Engineer: The target is the lipoprotein LppE from Mycobacterium, possibly a single domain of it: MEARTIKVLINGSDTGHHLVDCTQVRWLWTLKTLKDDPGITAQLETGGDVVAKLVQINNLGGFTGTFGQDVTGAAQASLRNGTFTIVGTAVGWYDDKPGERSSARFEIITAC
The starting binder is a nanobody, numbered sequentially along the chain shown: EVQLVESGGGLVQAGGSLRLSCVASGITIKSNDMAWYRQPPGNERDWVATITPYRTYYADSVKGRFTVSRDNAKNTLYLQMNSLEPEDTATYYCWDYILEIWGQGTLVTVSS

Structure prediction before any mutation:
């Protein structure tokens, strides 16, 4: 099996080695770490400009949170030379203070 | 059109139990991170419990007494409250982290 990797930084810190599963249905891409927790799921559209739709972060860098287009957080995405890059801010909490609403900056990079 | 509606509050003697419900309409909650908060009379809203598809979290003041759960078939979030104390008296609210919406609240009064 050829395994692809995904780089995930939370607040600039590398969250370690992650294997990725990338699927595409028409213009929608889903990028998902093989483990759900800890892990991430990201969705983006490629049918024109590359647009980030969703990033769900589960317990990476101690952070759990979400970017949702037009709902919470903010993100931008690009696709260059077969590499997806998604950068933004997710809203959620850190494991040591789950009752405190916080945010984290994320960077997600994968060639699938 | 999208609503969270809490119910199950009431008057109960110390040491008693109540089960609160939060029914979602206009959305499906099965993959959403959800929480219970409470607002004691004359005080700020305090976090009580959080549930994700993978984990639950509790405030120290309720650990071992309260249990958060979800029934995806009924699109409903629950809070089972046992060994109630007068200090648990509050209006209880559910919260959806993804949509960033509150319910209307349900009043719990615990008498001595």
């Amino acid at each position: 099996m050829e395994a692809r990797t995904i780089k995930v930084l939370i607040n600039g810190s590398d969250t370690g080695h992650h294997l990725v599963d990338c699927t595409q249905v028409r213009w929608l891409w889903t990028l998902k770490t093989l483990k759900d927790d800890p892990g991430i799921t990201a969705q983006l559209e490629t049918g024109g400009d590359v647009v980030a739709k969703l990033v769900q972060i589960n317990n990476l860098g101690g952070f759990t949170g979400t970017f949702g287009q037009d709902v919470t957080g903010a993100a931008q995405a690009s696709l260059r030379n077969g590499t997806f890059t998604i950068v933004g801010t997710a809203v959620g909490w850190y494991d040591d203070k789950p009752g405190e609403r916080s945010s984290a900056r994320f960077e997600i990079i994968t060639a699938c | 059109e999208v609503q969270l509606v809490e119910s199950g509050g009431g008057l109960v003697q110390a040491g008693g139990s109540l089960r609160l419900s939060c029914v979602a309409s206009g959305i499906t909650i099965k993959s959403n991170d959800m929480a219970w908060y409470r607002q004691p009379p004359g005080n700020e809203r305090d976090w009580v419990a959080t549930i994700t598809p993978y984990r639950t979290y509790y405030a120290d003041s309720v650990k071992g007494r309260f249990t958060v759960s979800r029934d995806n078939a009924k699109n409903t979030l629950y809070l089972q409250m046992n060994s109630l104390e007068p200090e648990d008296t509050a209006t209880y609210y559910c919260w959806d982290y993804i949509l960033e919406i509150w319910g209307q609240g349900t009043l719990v009064t615990v008498s001595s």
What does the site look like?

Analyst: It centers on the target's Trp93, with Pro98 and Gly99 beside it, acidic Asp36, Asp37 and Asp95 to one side, and Thr66, Val71, Thr72 and Arg101 towards the other. The binder's Asp33, Thr50, Thr52, Tyr57 and Tyr97 all lie against Trp93. Its Arg55 forms a salt bridge with target Asp37, and its Glu100 forms one with target Arg101. These structures and effects are a model's likely but unverified predictions, and whether any design really binds is unknown.

Engineer: Take asparagine in place of Tyr57, in the second binding loop (CDR2). What does the tyrosine do?

Analyst: It packs on target Trp93 and Pro98 and hydrogen-bonds to target Asp95. The mutant ranks lower than the starting design, which remains the incumbent. Asn57 has no steady contact with the target, and new hydrogen bonds from the binder's Tyr37 and Arg55 don't make up for that. The likely reason is the loss of a large aromatic side chain.

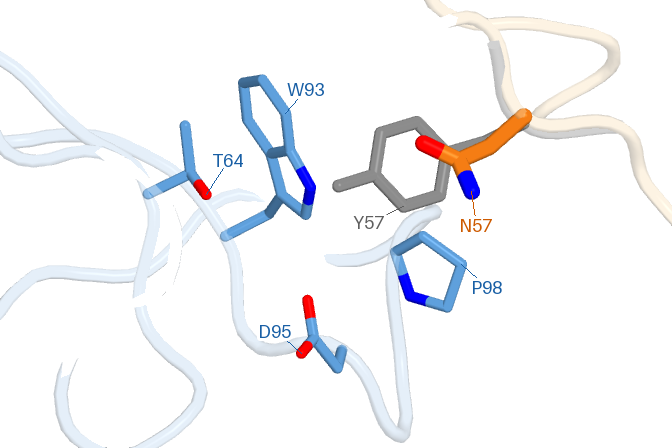
Asparagine in place of Tyr57, old side chain gray and new one orange, near the target's Thr64, Trp93, Asp95 and Pro98 in blue. The close-ups each come from a single predicted structure, whose polar contacts are dashed; a bond that most other predictions lack is treated as absent in the text.

Engineer: Now the third loop, CDR3: valine in place of Tyr97, with phenylalanine in place of Leu99.

Analyst: Tyr97 packs on target Trp93, while Leu99 only grazes target Val71. The calculation strongly disfavors the pair, and the incumbent stays. The model finds no placement it trusts, so there are no new contacts to read. Valine lacks the aromatic ring that met Trp93, which may matter, but the two changes can't be separated.

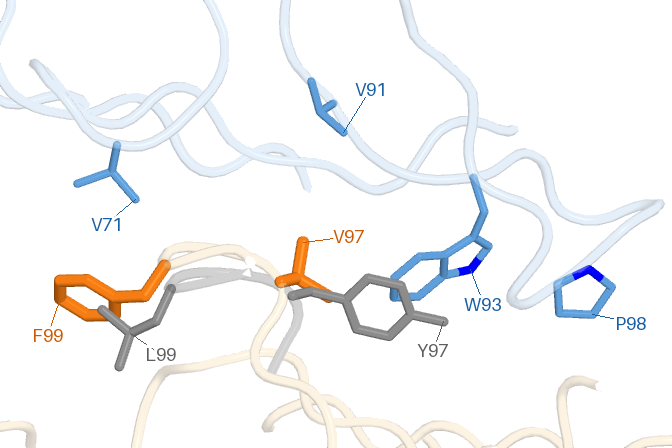
Valine in place of Tyr97 and phenylalanine in place of Leu99, with the target's Val71, Val91, Trp93 and Pro98.

Engineer: What about glutamate in place of Arg55, plus phenylalanine in place of Tyr57?

Analyst: Arg55 packs on target Asn59 and Asp37 and forms the salt bridge with Asp37. Tyr57 has the Trp93, Pro98 and Asp95 contacts described earlier. Predicted affinity is far lower, and neither change is kept. Again the pose is unreliable. Glutamate puts a negative charge where the target is already acidic, a plausible cause, though this mutant alone can't exclude Phe57.

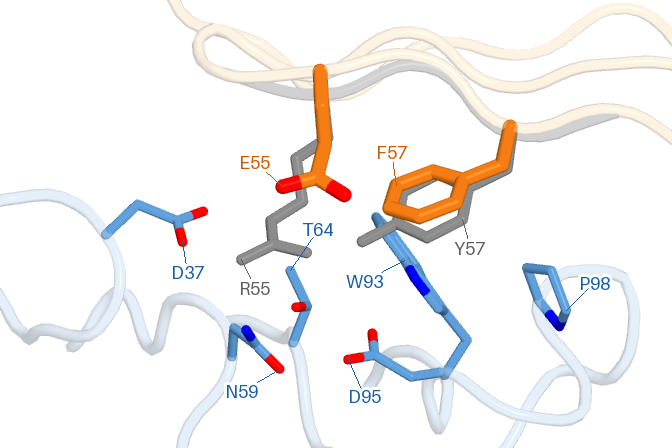
Glutamate in place of Arg55 and phenylalanine in place of Tyr57, laid onto the earlier design's pose, with the target's Asp37, Asn59, Thr64, Trp93, Asp95 and Pro98.

Engineer: Then try phenylalanine in place of Tyr57 alone. It gives up only the hydroxyl that bonds to target Asp95.

Analyst: The predicted effect is positive, and this mutant becomes the incumbent. Phe57 packs on target Asp95 and Pro98. Elsewhere, the binder's Tyr54 gains a hydrogen bond to target Asp36 but loses its packing on Asn58. The ring seems to matter more here than the hydroxyl. The result also informs the previous mutant: since Phe57 is favorable by itself, Glu55 is the likely culprit there.

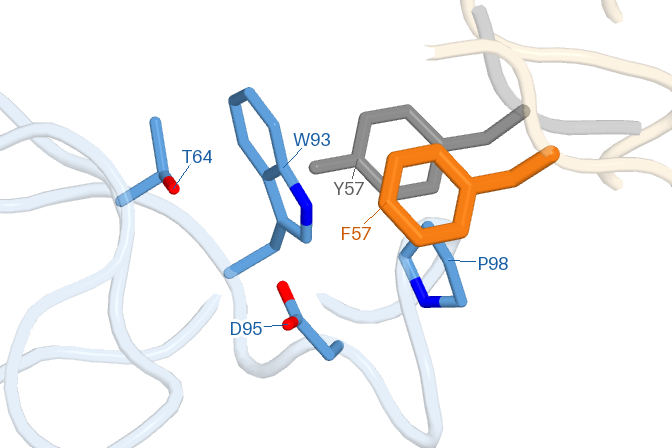
Phenylalanine in place of Tyr57, with the target's Thr64, Trp93, Asp95 and Pro98.

Engineer: With Phe57 in place, consider tryptophan in place of Glu100 in CDR3.

Analyst: Glu100 hydrogen-bonds to target Thr72 and pairs with the positive charge of target Arg101. The mutant ranks about level with the incumbent, so the change isn't adopted. Trp100 packs on target Val71, Thr72, Val91 and Arg101, but Tyr37 and Tyr97 each lose a hydrogen bond to the target's backbone. Broad packing appears to offset the lost charge pairing without improving on it.

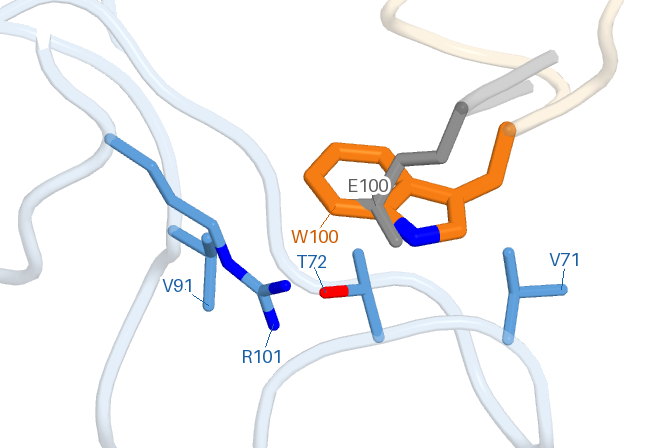
Tryptophan in place of Glu100, with the target's Val71, Thr72, Val91 and Arg101.

Engineer: Next, three changes in CDR2: methionine in place of Tyr54, glutamine in place of Arg55 and isoleucine in place of Phe57.

Analyst: Tyr54 packs on target Asp36 and Asp37 and hydrogen-bonds to Asp36. Arg55 forms salt bridges with Asp37 and Asp95, and Phe57 packs on Asp95 and Pro98. The triple mutant ranks far lower, leaving the incumbent unchanged. The model can't place it with confidence. It loses two aromatic rings and a positive charge facing acidic residues, and the blame can't be divided among them.

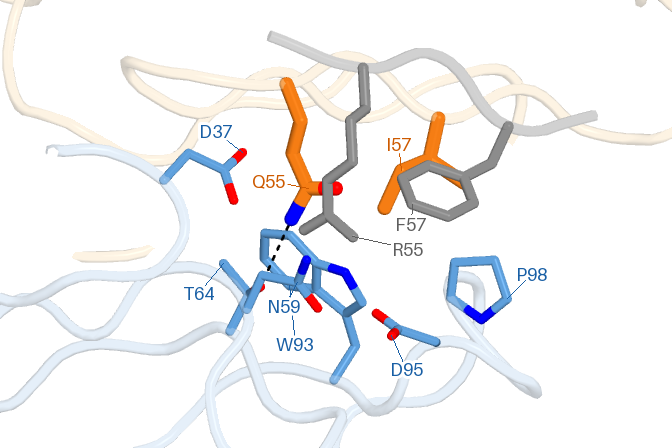
Glutamine in place of Arg55 and isoleucine in place of Phe57, with the target's Asp37, Asn59, Thr64, Trp93, Asp95 and Pro98.

Engineer: And isoleucine in place of Pro53, also in CDR2?

Analyst: Pro53 has no steady contact with the target. Even so, the change is disfavored by the calculation, and proline stays. Ile53 makes no steady contact either, so the contacts don't explain the result.

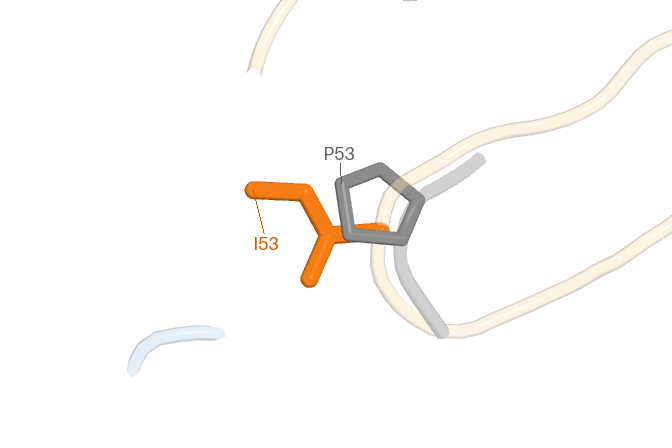
Isoleucine in place of Pro53, with no target residue close enough to be drawn.

Engineer: Now one change in each loop: asparagine in place of Asp33, serine in place of Thr52 and leucine in place of Ile98.

Analyst: Asp33 and Thr52 both pack on target Trp93, while Ile98 lightly touches Gln56, Thr66 and Val71. This mutant ranks higher, and all three changes carry forward. Asn33 and Ser52 keep their places against Trp93, and Leu98 now packs on Val71. Asparagine removes a negative charge while keeping its contact, which may help, but no single change can be credited.

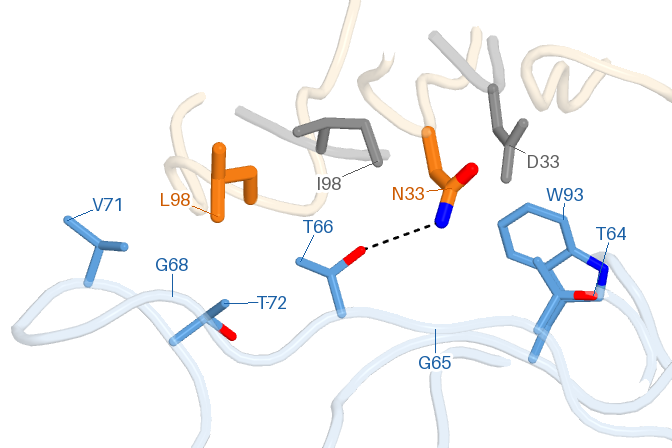
Leucine in place of Ile98 and asparagine in place of Asp33, with the target's Thr64, Gly65, Thr66, Gly68, Val71, Thr72 and Trp93.

Engineer: Glutamate in place of Asn32, in CDR1, with aspartate in place of Glu100?

Analyst: Asn32 has no steady contact, and Glu100 now packs on and hydrogen-bonds to target Thr72. The predicted effect is negative, so the incumbent holds. Glu32 merely brushes target Gln56. Asp100 forms a salt bridge with Arg101 but loses Thr72, perhaps because its side chain is shorter. Either change could be responsible.

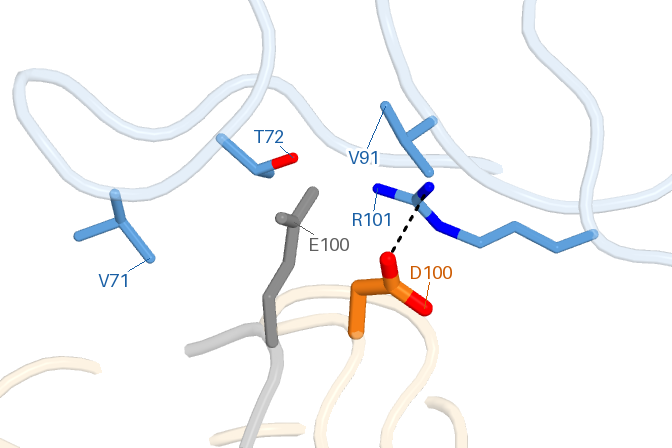
Aspartate in place of Glu100, with the target's Val71, Thr72, Val91 and Arg101.

Engineer: Next, aspartate in place of Ser52 and isoleucine in place of Tyr97.

Analyst: Ser52 packs on target Trp93; Tyr97 packs on Val91, Gly92, Trp93 and Arg101. Predicted affinity drops a long way, and both changes are dropped. The binder shifts on the target. Asp52 and Ile97 still touch Trp93, but Phe57 loses its packing on Trp93 and Asp95, and Trp47 loses Gly99. Losing the aromatic ring at 97 may contribute, as may the new charge at 52.

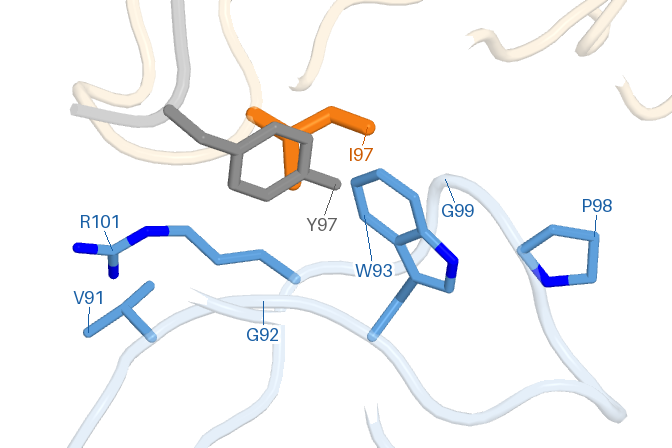
Isoleucine in place of Tyr97, with the target's Val91, Gly92, Trp93, Pro98, Gly99 and Arg101.

Engineer: How about phenylalanine in place of Ser31, threonine in place of Tyr54 and arginine in place of Leu99?

Analyst: Ser31 hydrogen-bonds to target Gln56 through its backbone, Tyr54 packs on Asp36, Asp37 and Asn58, and Leu99 has no steady contact. The mutant ranks lower, and the incumbent stays. Phe31 keeps the backbone bond and Arg99 packs on Val71, but Thr54 reaches only Asp37. The smaller side chain at 54 is a reasonable suspect, not an isolated one.

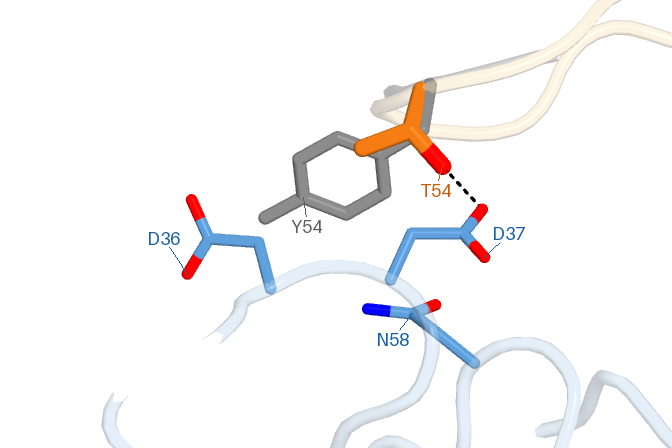
Threonine in place of Tyr54, with the target's Asp36, Asp37 and Asn58.

Engineer: Then arginine in place of Ile51, with histidine in place of Leu98.

Analyst: Ile51 barely reaches target Trp93, and Leu98 packs on Val71. The calculation favors this mutant, which becomes the incumbent with both changes. Arg51 touches Trp93 as lightly as isoleucine did, while His98 packs on Thr66 instead of Val71. These modest shifts don't clearly explain the gain, or show which change brings it.

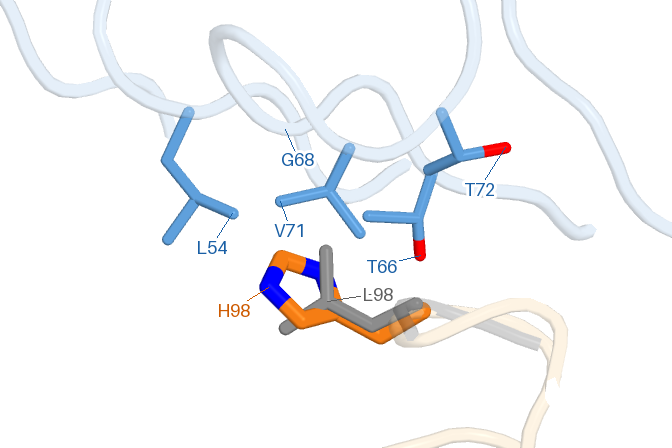
Histidine in place of Leu98, with the target's Leu54, Thr66, Gly68, Val71 and Thr72.

Engineer: Consider three smaller side chains: serine in place of Asn33, glycine in place of Ser52 and serine in place of Glu100.

Analyst: Asn33 and Ser52 pack on target Trp93, and Glu100 packs on and hydrogen-bonds to Thr72. The predicted effect is negative, so none is kept. Ser33 still packs on Trp93, Gly52 hardly meets it, and Ser100 keeps only the hydrogen bond. Lost packing is the likely reason, shared among the changes.

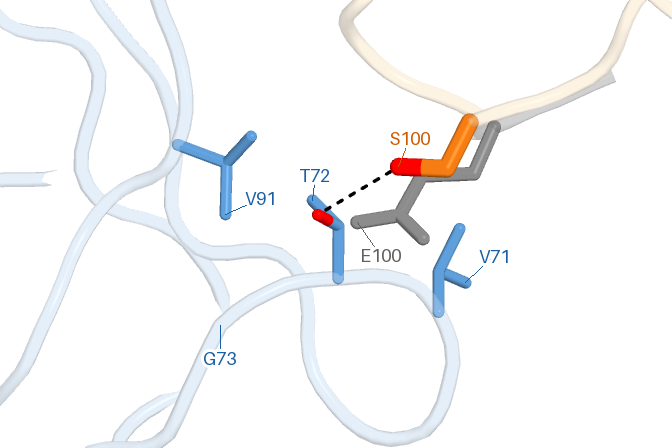
Serine in place of Glu100, with the target's Val71, Thr72, Gly73 and Val91.

Engineer: Now valine in place of Thr50, glutamate in place of Ser52 and tryptophan in place of Tyr97.

Analyst: Thr50 packs on target Trp93 and Pro98 and hydrogen-bonds to Pro98's backbone. Ser52 packs on Trp93, and Tyr97 on Gly92, Trp93 and Arg101. This mutant ranks far below the incumbent, which stands. No dependable pose emerges. Valine's side chain can't make threonine's hydrogen bond, and the other two are bulkier than what they replace; any of these could be at fault.

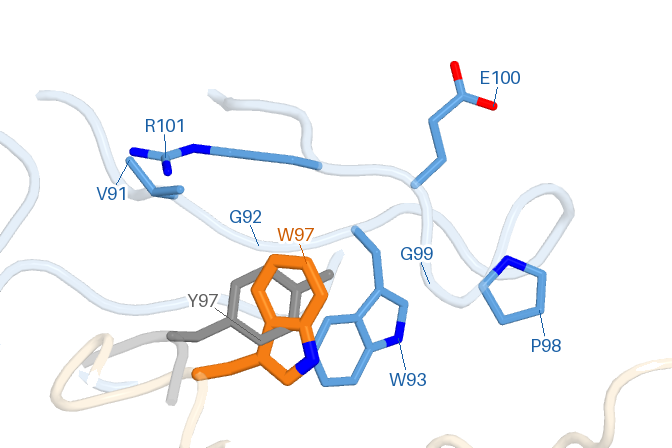
Tryptophan in place of Tyr97, with the target's Val91, Gly92, Trp93, Pro98, Gly99, Glu100 and Arg101.

Engineer: Methionine in place of Asn33 and phenylalanine in place of Thr50?

Analyst: Those are the Trp93 contact at 33 and the Trp93 and Pro98 contacts at 50, including the backbone hydrogen bond. The pair is heavily disfavored by the calculation and goes no further. The model is again unsure where the binder sits. Both newcomers are larger and less polar, so crowding around Trp93 is a fair guess.

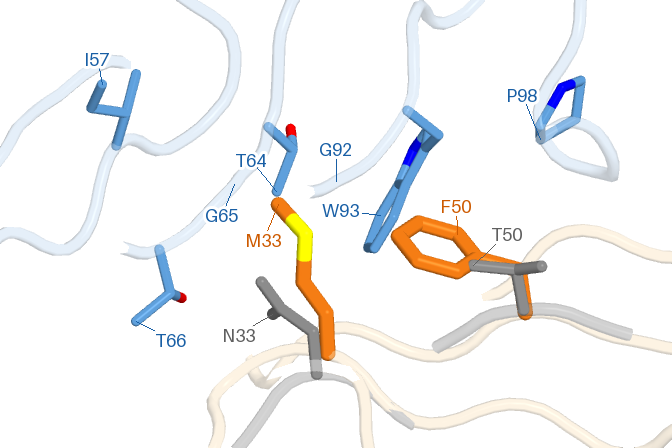
Methionine in place of Asn33 and phenylalanine in place of Thr50, laid onto the earlier design's pose, with the target's Ile57, Thr64, Gly65, Thr66, Gly92, Trp93 and Pro98.

Engineer: What about methionine in place of Ser52, alone?

Analyst: Ser52 packs on target Trp93. Predicted affinity is much lower with methionine, and serine stays. The pose can't be trusted, but here the result belongs to one change. A long, nonpolar side chain probably doesn't fit where a small, polar one does.

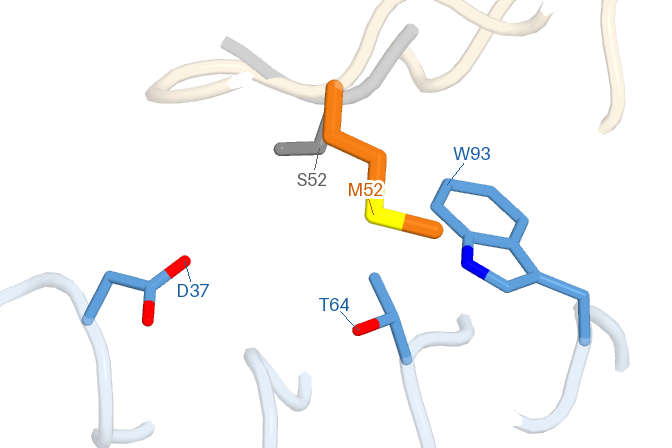
Methionine in place of Ser52, laid onto the earlier design's pose, with the target's Asp37, Thr64 and Trp93.

Engineer: And methionine in place of Phe57 with histidine in place of Tyr97?

Analyst: Phe57 packs on target Trp93, Asp95 and Pro98; Tyr97 packs on Gly92, Trp93 and Arg101. The mutant ranks far lower, and the incumbent keeps both aromatics. Met57 holds Asp95 and Pro98 but not Trp93, His97 holds only Trp93, and Ser52 loses Trp93 too. Reduced packing around Trp93 is the likely reason, with the two changes inseparable.

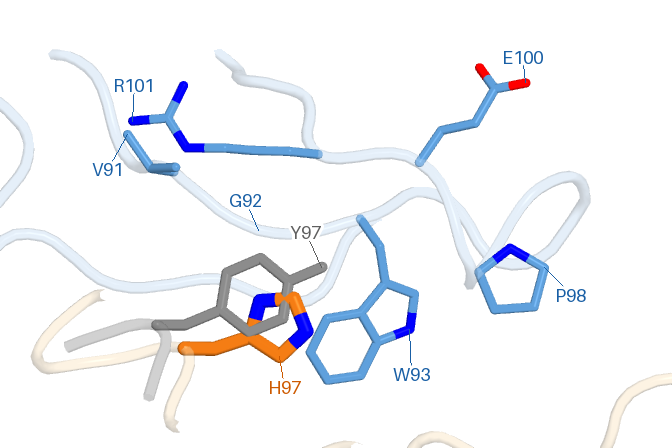
Histidine in place of Tyr97, with the target's Val91, Gly92, Trp93, Pro98, Glu100 and Arg101.

Engineer: So which design is the overall best?

Analyst: The incumbent from the arginine 51 and histidine 98 mutant. It carries Asn33, Arg51, Ser52, Phe57 and His98, and is predicted to rank far above the start: EVQLVESGGGLVQAGGSLRLSCVASGITIKSNNMAWYRQPPGNERDWVATRSPYRTFYADSVKGRFTVSRDNAKNTLYLQMNSLEPEDTATYYCWDYHLEIWGQGTLVTVSS

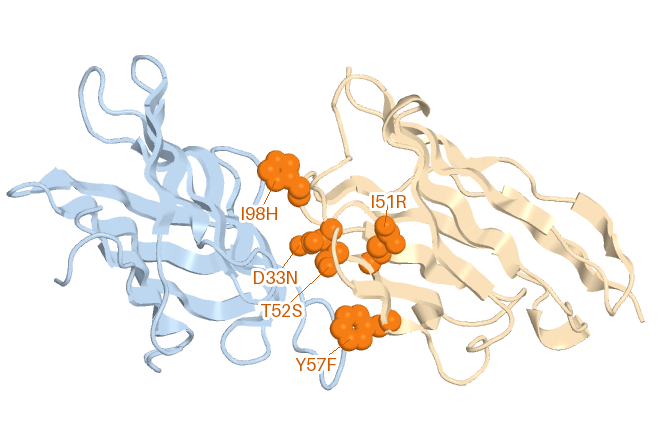
The whole final complex, target in pale blue and binder in pale orange, with side chains that differ from the start as orange spheres.

Engineer: What does this target want from a binder?

Analyst: The predictions favor a close fit around the target's Trp93. At 57 they favor phenylalanine: tyrosine and asparagine rank lower, and isoleucine and methionine appear only in poor combinations. Tyrosine suits 97, where valine, isoleucine, tryptophan and histidine all sit in mutants that rank far lower, though never alone.

Position 52 wants a small, polar serine. Methionine is clearly disfavored there, and aspartate, glutamate and glycine come only in losing combinations. Asparagine at 33 and threonine at 50 look suitable, with larger, nonpolar replacements best avoided, though those were only tried together.

Facing the target's acidic residues, keep arginine at 55 and avoid glutamate. Tyrosine at 54 is the safer choice, on less certain evidence. At 100, glutamate serves well near Thr72 and Arg101; tryptophan is about equal, while aspartate and serine appear only in lower-ranked combinations. Position 98 is more tolerant, since leucine and histidine both occur in improved designs. Finally, keep proline at 53: a residue can matter to the prediction without touching the target.